User: Here is the target, a ribonuclease P protein component from Negativicutes: MVKRFTLPKCGRLCQTKSFQAVYRSGKSYTNKLLVLYVLPNRSGKRRIGFAAGKRLGPAVVRNRLKRLLREAYRLHQGEILNGVDLVLVARQPLVKAGQAQTTKAFLEICSKAKLMAEKL
And the starting nanobody: QVQLQESGGGLVQAGGSLRLSCAASGSDSIFYSMGWYRQAPGKEREFVAGIFHNGNAEYADSVKGRFTISRDNAKNTVYLQMNSLKPEDTAVYYCAVSDDPGTGFKYPEDEEEFYWGQGTQVTVSS

The predicted pose of the binder on its target:
Amino acid sequence: MVKRFTLPKCGRLCQTKSFQAVYRSGKSYTNKLLVLYVLPNRSGKRRIGFAAGKRLGPAVVRNRLKRLLREAYRLHQGEILNGVDLVLVARQPLVKAGQAQTTKAFLEICSKAKLMAEKL
Amino acid sequence: QVQLQESGGGLVQAGGSLRLSCAASGSDSIFYSMGWYRQAPGKEREFVAGIFHNGNAEYADSVKGRFTISRDNAKNTVYLQMNSLKPEDTAVYYCAVSDDPGTGFKYPEDEEEFYWGQGTQVTVSS
């Protein structure tokens, strides 16, 4: 059966306090376009938040960046291990990136963080 | 409001060492990016070294192998150990910090949003 490529509300971090917990206590990984924060959880589920700081531009720009991040995750979420809370943060160079570059950077940073599920 | 207190500058002979420190206070925020820039007379300010909250460090090519950046997260303090100093290292050194978890170094848009120290003079005599 083909996996669903959706991002329901239950798989997302919804509150600023939840982002702060991941930033404060999680490990971070950085590449040219992204910062990924990873905090193991006890639930066995996976939740993800998307962030683009105000310095990256006006709301329309920041919303585009968050959409790029969400889309990269949505299409590949089945490849990522569970049991983690994640925050994916845009870096300045993402402002000029397209979806393909964003998706490649996402998969690369997940591999760096050892989050890629083992394929058998 | 964020306040930065820099120390450790001064005059040193070529080949010598100095250790800069910069303590950030006045906010309960985490400072995810902390680093050092420098400006010599008549030149533009340039990146020297930066460190993220997770301990990953970046260096300008001109200082790699000679300078070491570190941070104490409990004290919100960043340090720059400067070894094998050269006359070309003479500059005012500025502490730069950010409380934005996505901020990096060497991008003008990020640099415009840093909190900046007042600067400390480093002079390396030959």
Where do they meet?

Model: The site spans the target's helical Y23, R24 and R55, strand residues including S28 and Y37, and the stretch from R91 to P93. The binder's Y32 and P101 lie against target Y23, its N54 hydrogen-bonds to S28, and its D100 forms a salt bridge with R55. Numbering is sequential along each chain, not an antibody scheme. All structures and binding effects here are computed, not measured.

User: What does S98R+Y107F do?

Model: Predicted affinity falls steeply, and the mutant cannot be placed reliably. In CDR3, S98 has no lasting contact, while Y107 rests against target Q92 and P93. Adding positive charge near a basic surface or removing the tyrosine hydroxyl could be responsible. The start remains the working design.

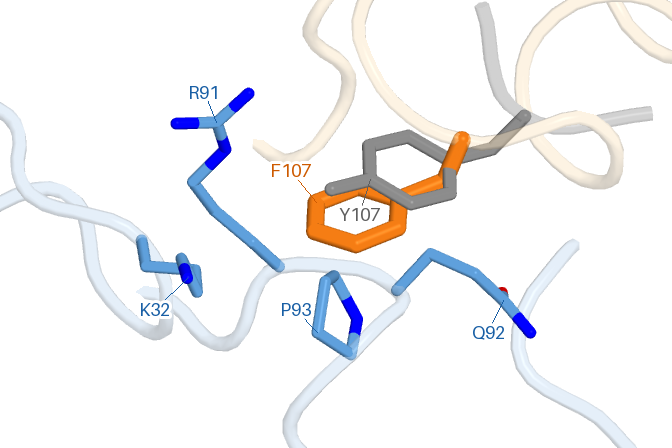
Y107F overlaid on the earlier pose near target K32, R91, Q92 and P93, with the old side chain gray, the new orange and target residues blue. The close-ups each come from a single predicted structure, whose polar contacts are dashed; the description keeps to bonds found in a majority of the models.

User: And H53L+N56T, in CDR2?

Model: This mutant scores above the start and becomes the working design. Where H53 only grazes target R24, leucine nestles against Y23 and R24, plausibly suiting the ring and the arginine's hydrocarbon stem. T56 brushes target G26 through S28, where N56 has no stable contact. Elsewhere, binder F52 reaches S28 and the G102 backbone hydrogen-bonds to R91, though E109 leaves Q92. Neither edit can be credited alone.

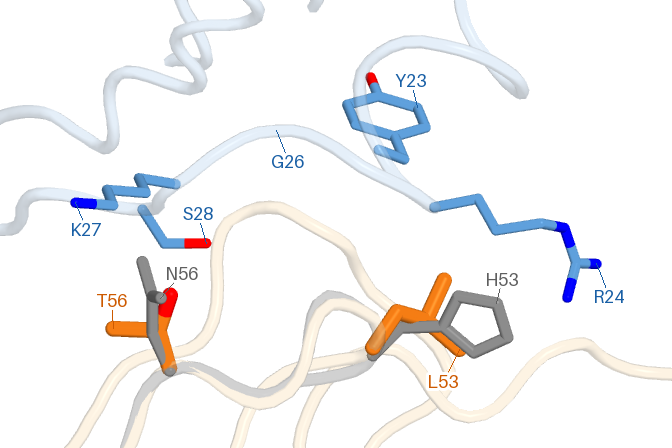
H53L+N56T beside target Y23, R24 and G26 to S28, with the old binder overlaid on the new pose.

User: How about D100K+Y115D?

Model: It scores below the working design. Both original CDR3 residues lightly touch target R55 at this stage, and neither replacement keeps a contact. Lysine may be repelled by that arginine, though Y115D could also contribute.

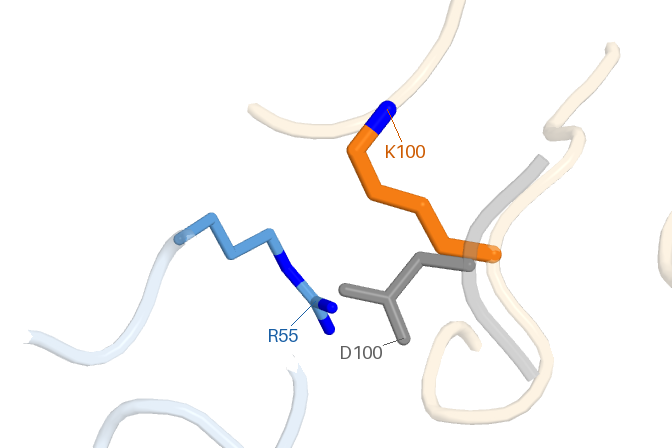
D100K with target R55.

User: What happens with L53Y+S98T+E113D?

Model: Predicted affinity falls. Tyrosine at 53 keeps target R24 but loses Y23. The shorter D113 preserves the salt bridge to target R55 but not the backbone hydrogen bond, and position 98 stays out of contact. Either loss might matter.

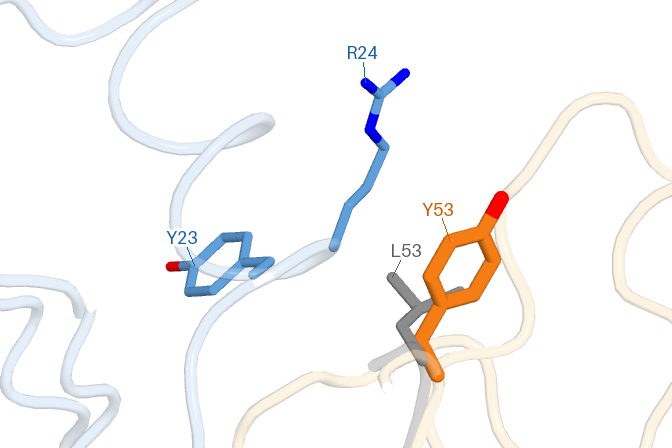
L53Y with target Y23 and R24.

User: And L53H+P101I?

Model: The mutant lands below the working design. The restored histidine just skims target R24. I101 keeps target Y23 and the backbone hydrogen bond to Y37, but trades packing against Y37 for V89. Hydrogen bonds from binder Y32 to Q20 and G102 to R91 also vanish, so losing proline's rigidity may unsettle neighbouring contacts.

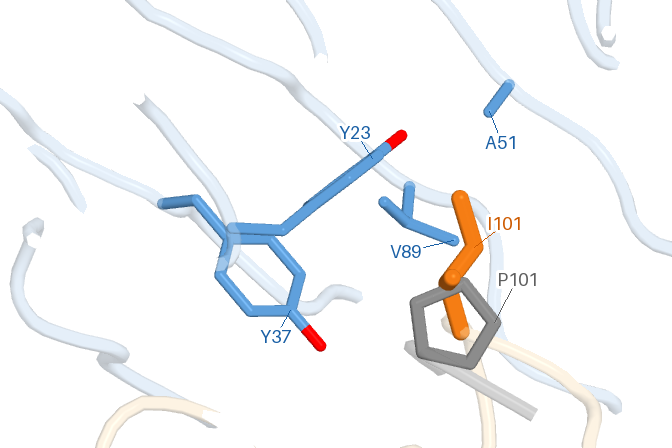
P101I among target Y23, Y37, A51 and V89.

User: What about Y32S+S98E+D99E?

Model: Predicted affinity drops sharply, leaving no trustworthy pose. In the working design, CDR1's Y32 hydrogen-bonds to target Q20 and leans on Y23, D99 pairs with R55, and S98 has no partner. Serine probably cannot replace the ring's reach, but the glutamates may share the blame.

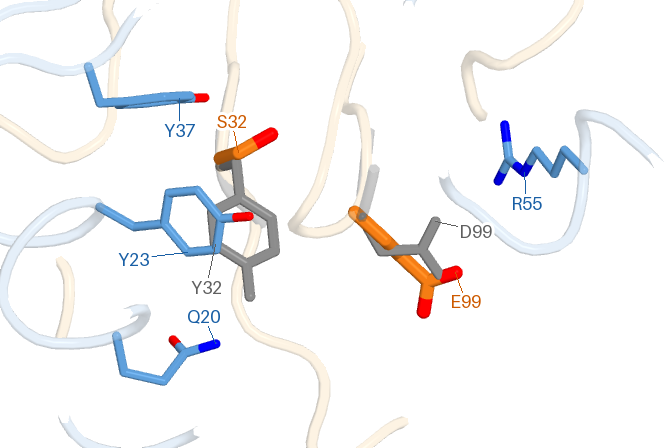
Y32S and D99E overlaid on the earlier pose near target Q20, Y23, Y37 and R55.

User: How does N54L+D99E fare?

Model: It scores far below the working design, with its placement uncertain. Binder N54 sits against target S25 and G26 and hydrogen-bonds to the G26 backbone, which a leucine side chain cannot do. D99E keeps its charge, but the added length could disturb the salt bridge to R55.

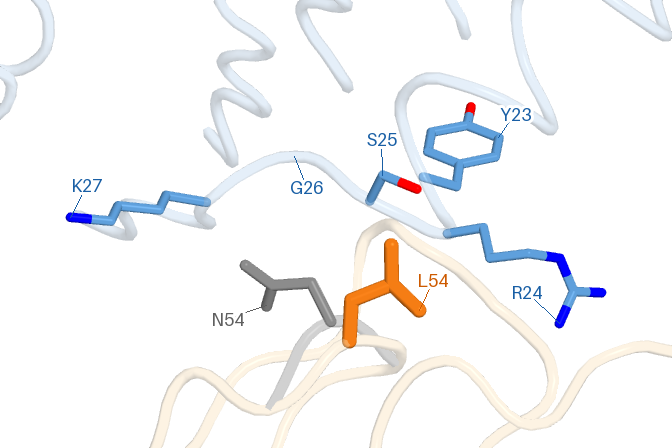
N54L overlaid on the earlier pose beside target Y23 to K27.

User: And L53I+N54H?

Model: Predicted affinity falls a long way, and no dependable pose emerges. Isoleucine branches closer to the backbone than the leucine touching target Y23 and R24. Histidine can hydrogen-bond, but may be too bulky for asparagine's place beside target G26.

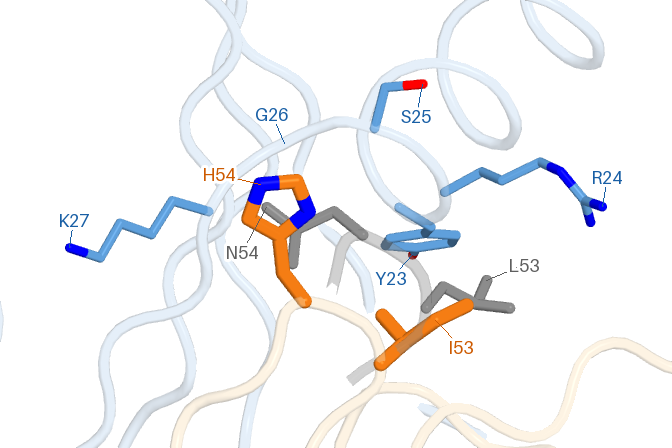
L53I+N54H beside target Y23 to K27.

User: What comes of N54I+D110Q?

Model: This mutant scores well below the working design and has no convincing placement. Isoleucine lacks the amide that suits the target's G26 backbone, and neutral glutamine cannot form CDR3 D110's salt bridge with target R91. Either could explain the large fall.

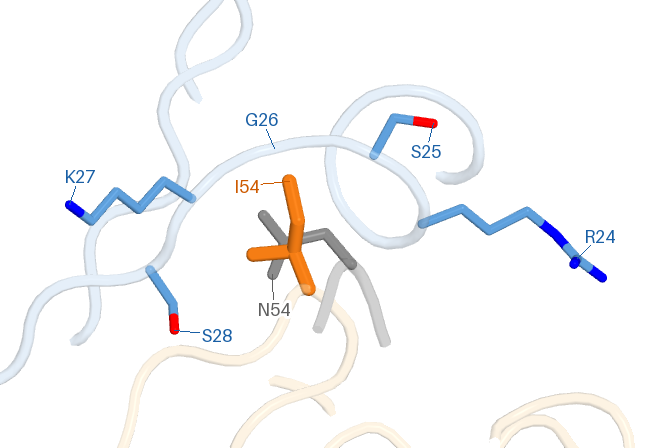
N54I beside target R24 to S28.

User: And T103V+E113N+Y115I, all in CDR3?

Model: Predicted affinity rises greatly, making this the working design. Position 103 has no stable contact before or after. N113 gives up the salt bridge and backbone hydrogen bond to target R55, merely brushing R55 and Q92, and I115 loses a faint R55 contact. Binder I30, N54 and Y107 gain target Q20, R24 and T30 respectively, while F52 leaves S28 and N54 loses packing against G26. These contacts do not readily explain the gain.

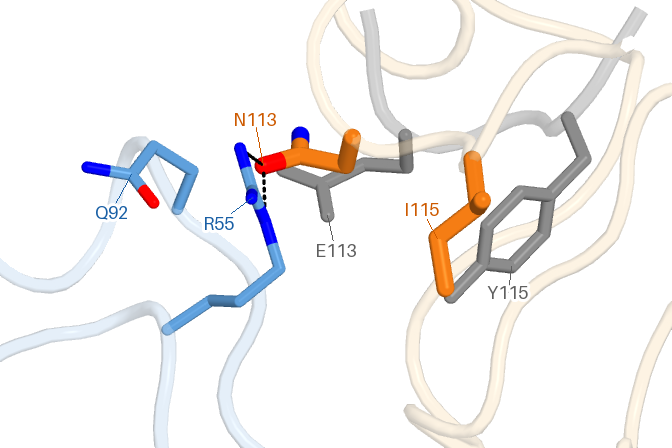
E113N and Y115I near target R55 and Q92.

User: What does Y32L+P101W do?

Model: It scores far below the new working design, without a reliable pose. Leucine cannot make Y32's hydrogen bond to target Q20. P101 fits among target Y23, Y37 and V89, a space that tryptophan may overfill.

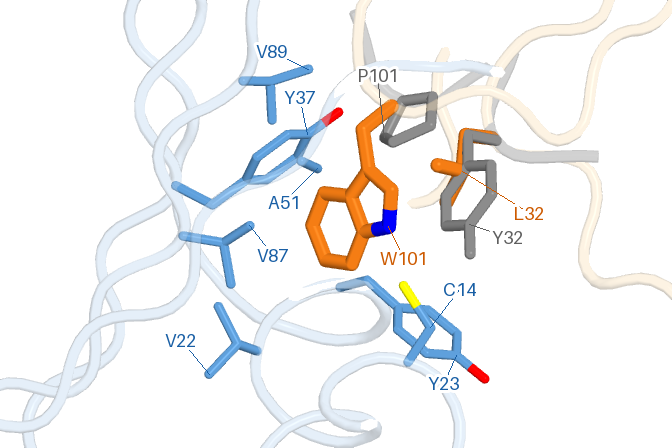
Y32L+P101W with target residues including Y23, Y37 and V89.

User: How about E58D+G104A?

Model: Predicted affinity rises, and both edits join the working design. CDR2 position 58 stays out of contact, but A104 in CDR3 meets target T30, which glycine does not. Binder F52 gains S28 and Y37 and N54 regains G26, while I30 leaves Q20 and L53 leaves Y23. The added methyl may fill a small gap, though its effect is not isolated.

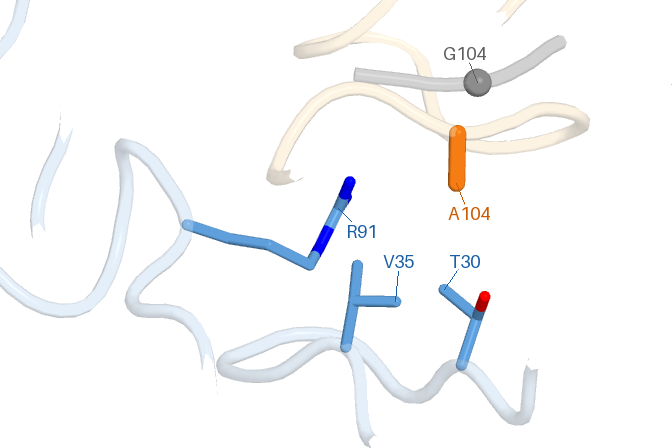
G104A near target T30, V35 and R91.

User: And F52H+Y107T+N113R?

Model: Predicted affinity falls heavily. H52 keeps target Y37 and hydrogen-bonds to it, but loses S28. Y107 lies along target T30, N31 and K32, whereas threonine only grazes R91. N113, now hydrogen-bonded to target R55, becomes an arginine touching Q92 instead, perhaps through charge repulsion. Binder N54 and T56 also lose their hydrogen bonds to S28, and renewed I30 and L53 contacts do not compensate.

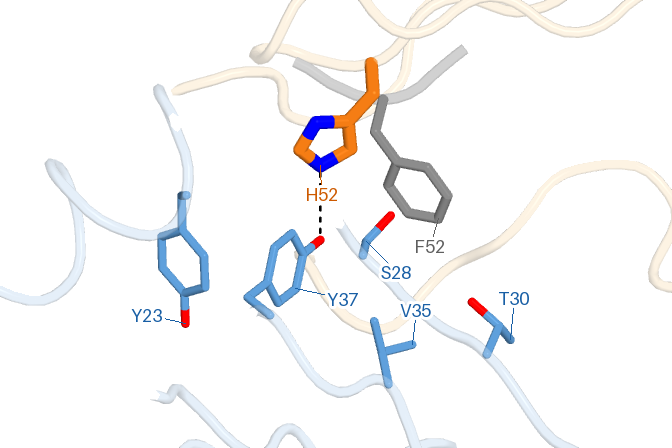
F52H among target Y23, S28, T30, V35 and Y37.

User: What about S98E+V103D+N113E?

Model: The mutant scores far below the working design and adopts a different pose. Previously without partners, position 98 now meets target G53 and K54, hydrogen-bonding to the K54 backbone, and 103 meets F19. E113 skims target K54 instead of holding R55. Extra acid evidently does not guarantee a better fit to this basic protein.

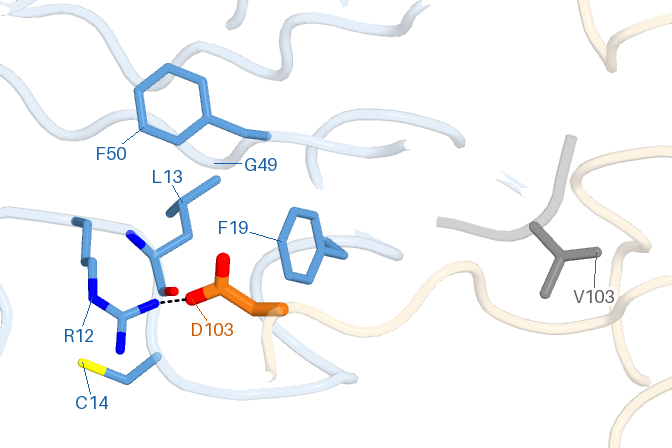
V103D near target R12 to C14 and F19, with the old binder overlaid on the new pose.

User: And Y32P+F52Y?

Model: Predicted affinity plunges, and the binder's position is uncertain. Proline lacks the ring and hydroxyl with which Y32 meets target Y23 and Q20, and may distort CDR1. A hydroxyl added to F52 might also crowd its place against target S28 and Y37.

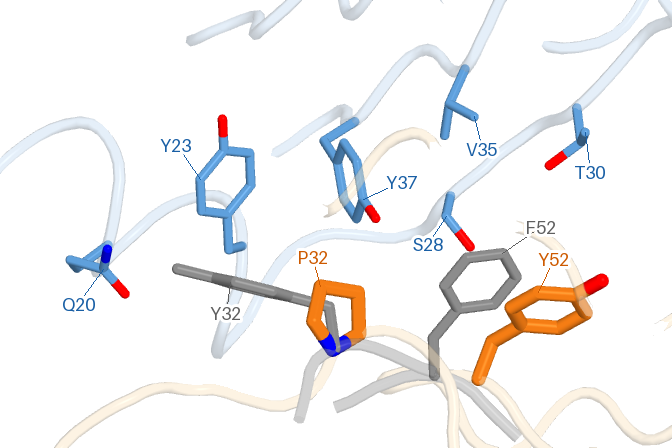
Y32P+F52Y near target Q20, Y23, S28 and Y37.

User: What does Y32T+G102A do?

Model: It comes in far below the working design. T32 loses target Q20 and Y23 and only brushes Y37. G102 lightly touches target V35 and V89 through R91, while alanine presses against R91 and makes a backbone hydrogen bond to it. However, binder F52 loses Y37, and N54 and T56 lose their hydrogen bonds to S28, suggesting that CDR2 is displaced.

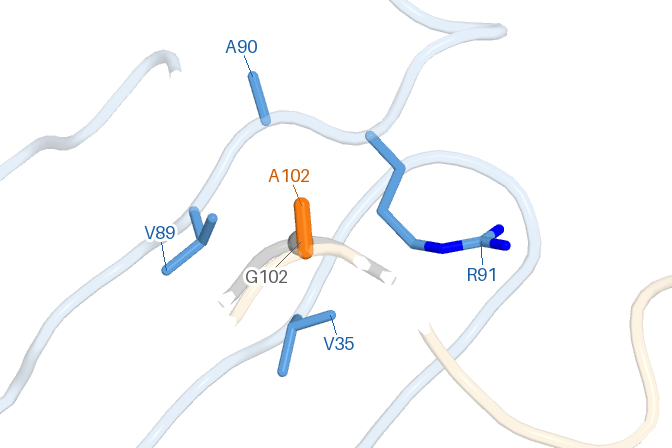
G102A beside target V35, V89, A90 and R91.

User: Which design is best overall?

Model: The one carrying H53L+N56T+E58D+T103V+G104A+E113N+Y115I. Its predicted affinity is far above the start's, and its modelled interface is confident.

Its sequence is: QVQLQESGGGLVQAGGSLRLSCAASGSDSIFYSMGWYRQAPGKEREFVAGIFLNGTADYADSVKGRFTISRDNAKNTVYLQMNSLKPEDTAVYYCAVSDDPGVAFKYPEDEENFIWGQGTQVTVSS

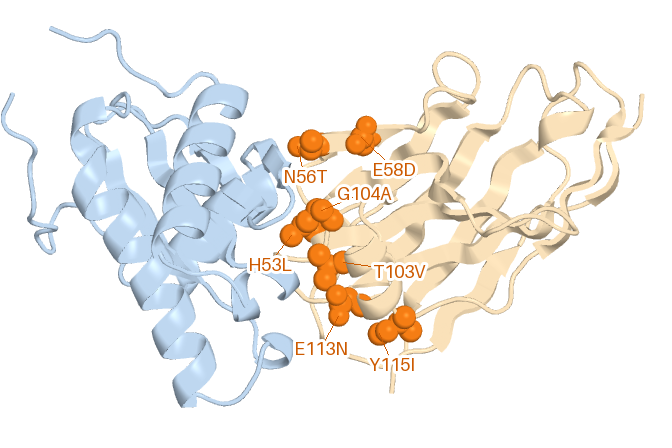
The final complex, with the target pale blue, the binder pale orange and side chains that differ from the start as orange spheres.

User: So what does this target want from a binder?

Model: The predictions favor tyrosine at binder position 32, reaching target Q20 and Y23, and compact proline at 101, against Y23 and Y37. In CDR2 they favor phenylalanine at 52 against S28 and Y37, leucine at 53 beside R24, and small polar residues at 54 and 56, hydrogen-bonding to G26 and S28. In CDR3, small A104 and aromatic Y107 cover target T30, acidic D110 pairs with R91, and neutral, polar N113 suffices at R55.

They disfavor replacing binder Y32, putting hydrophobic or bulkier residues at 54, enlarging P101, adding positive charge near target R55, and loading CDR3 with extra acids. Since every mutant combines edits, these preferences for individual positions remain inferences.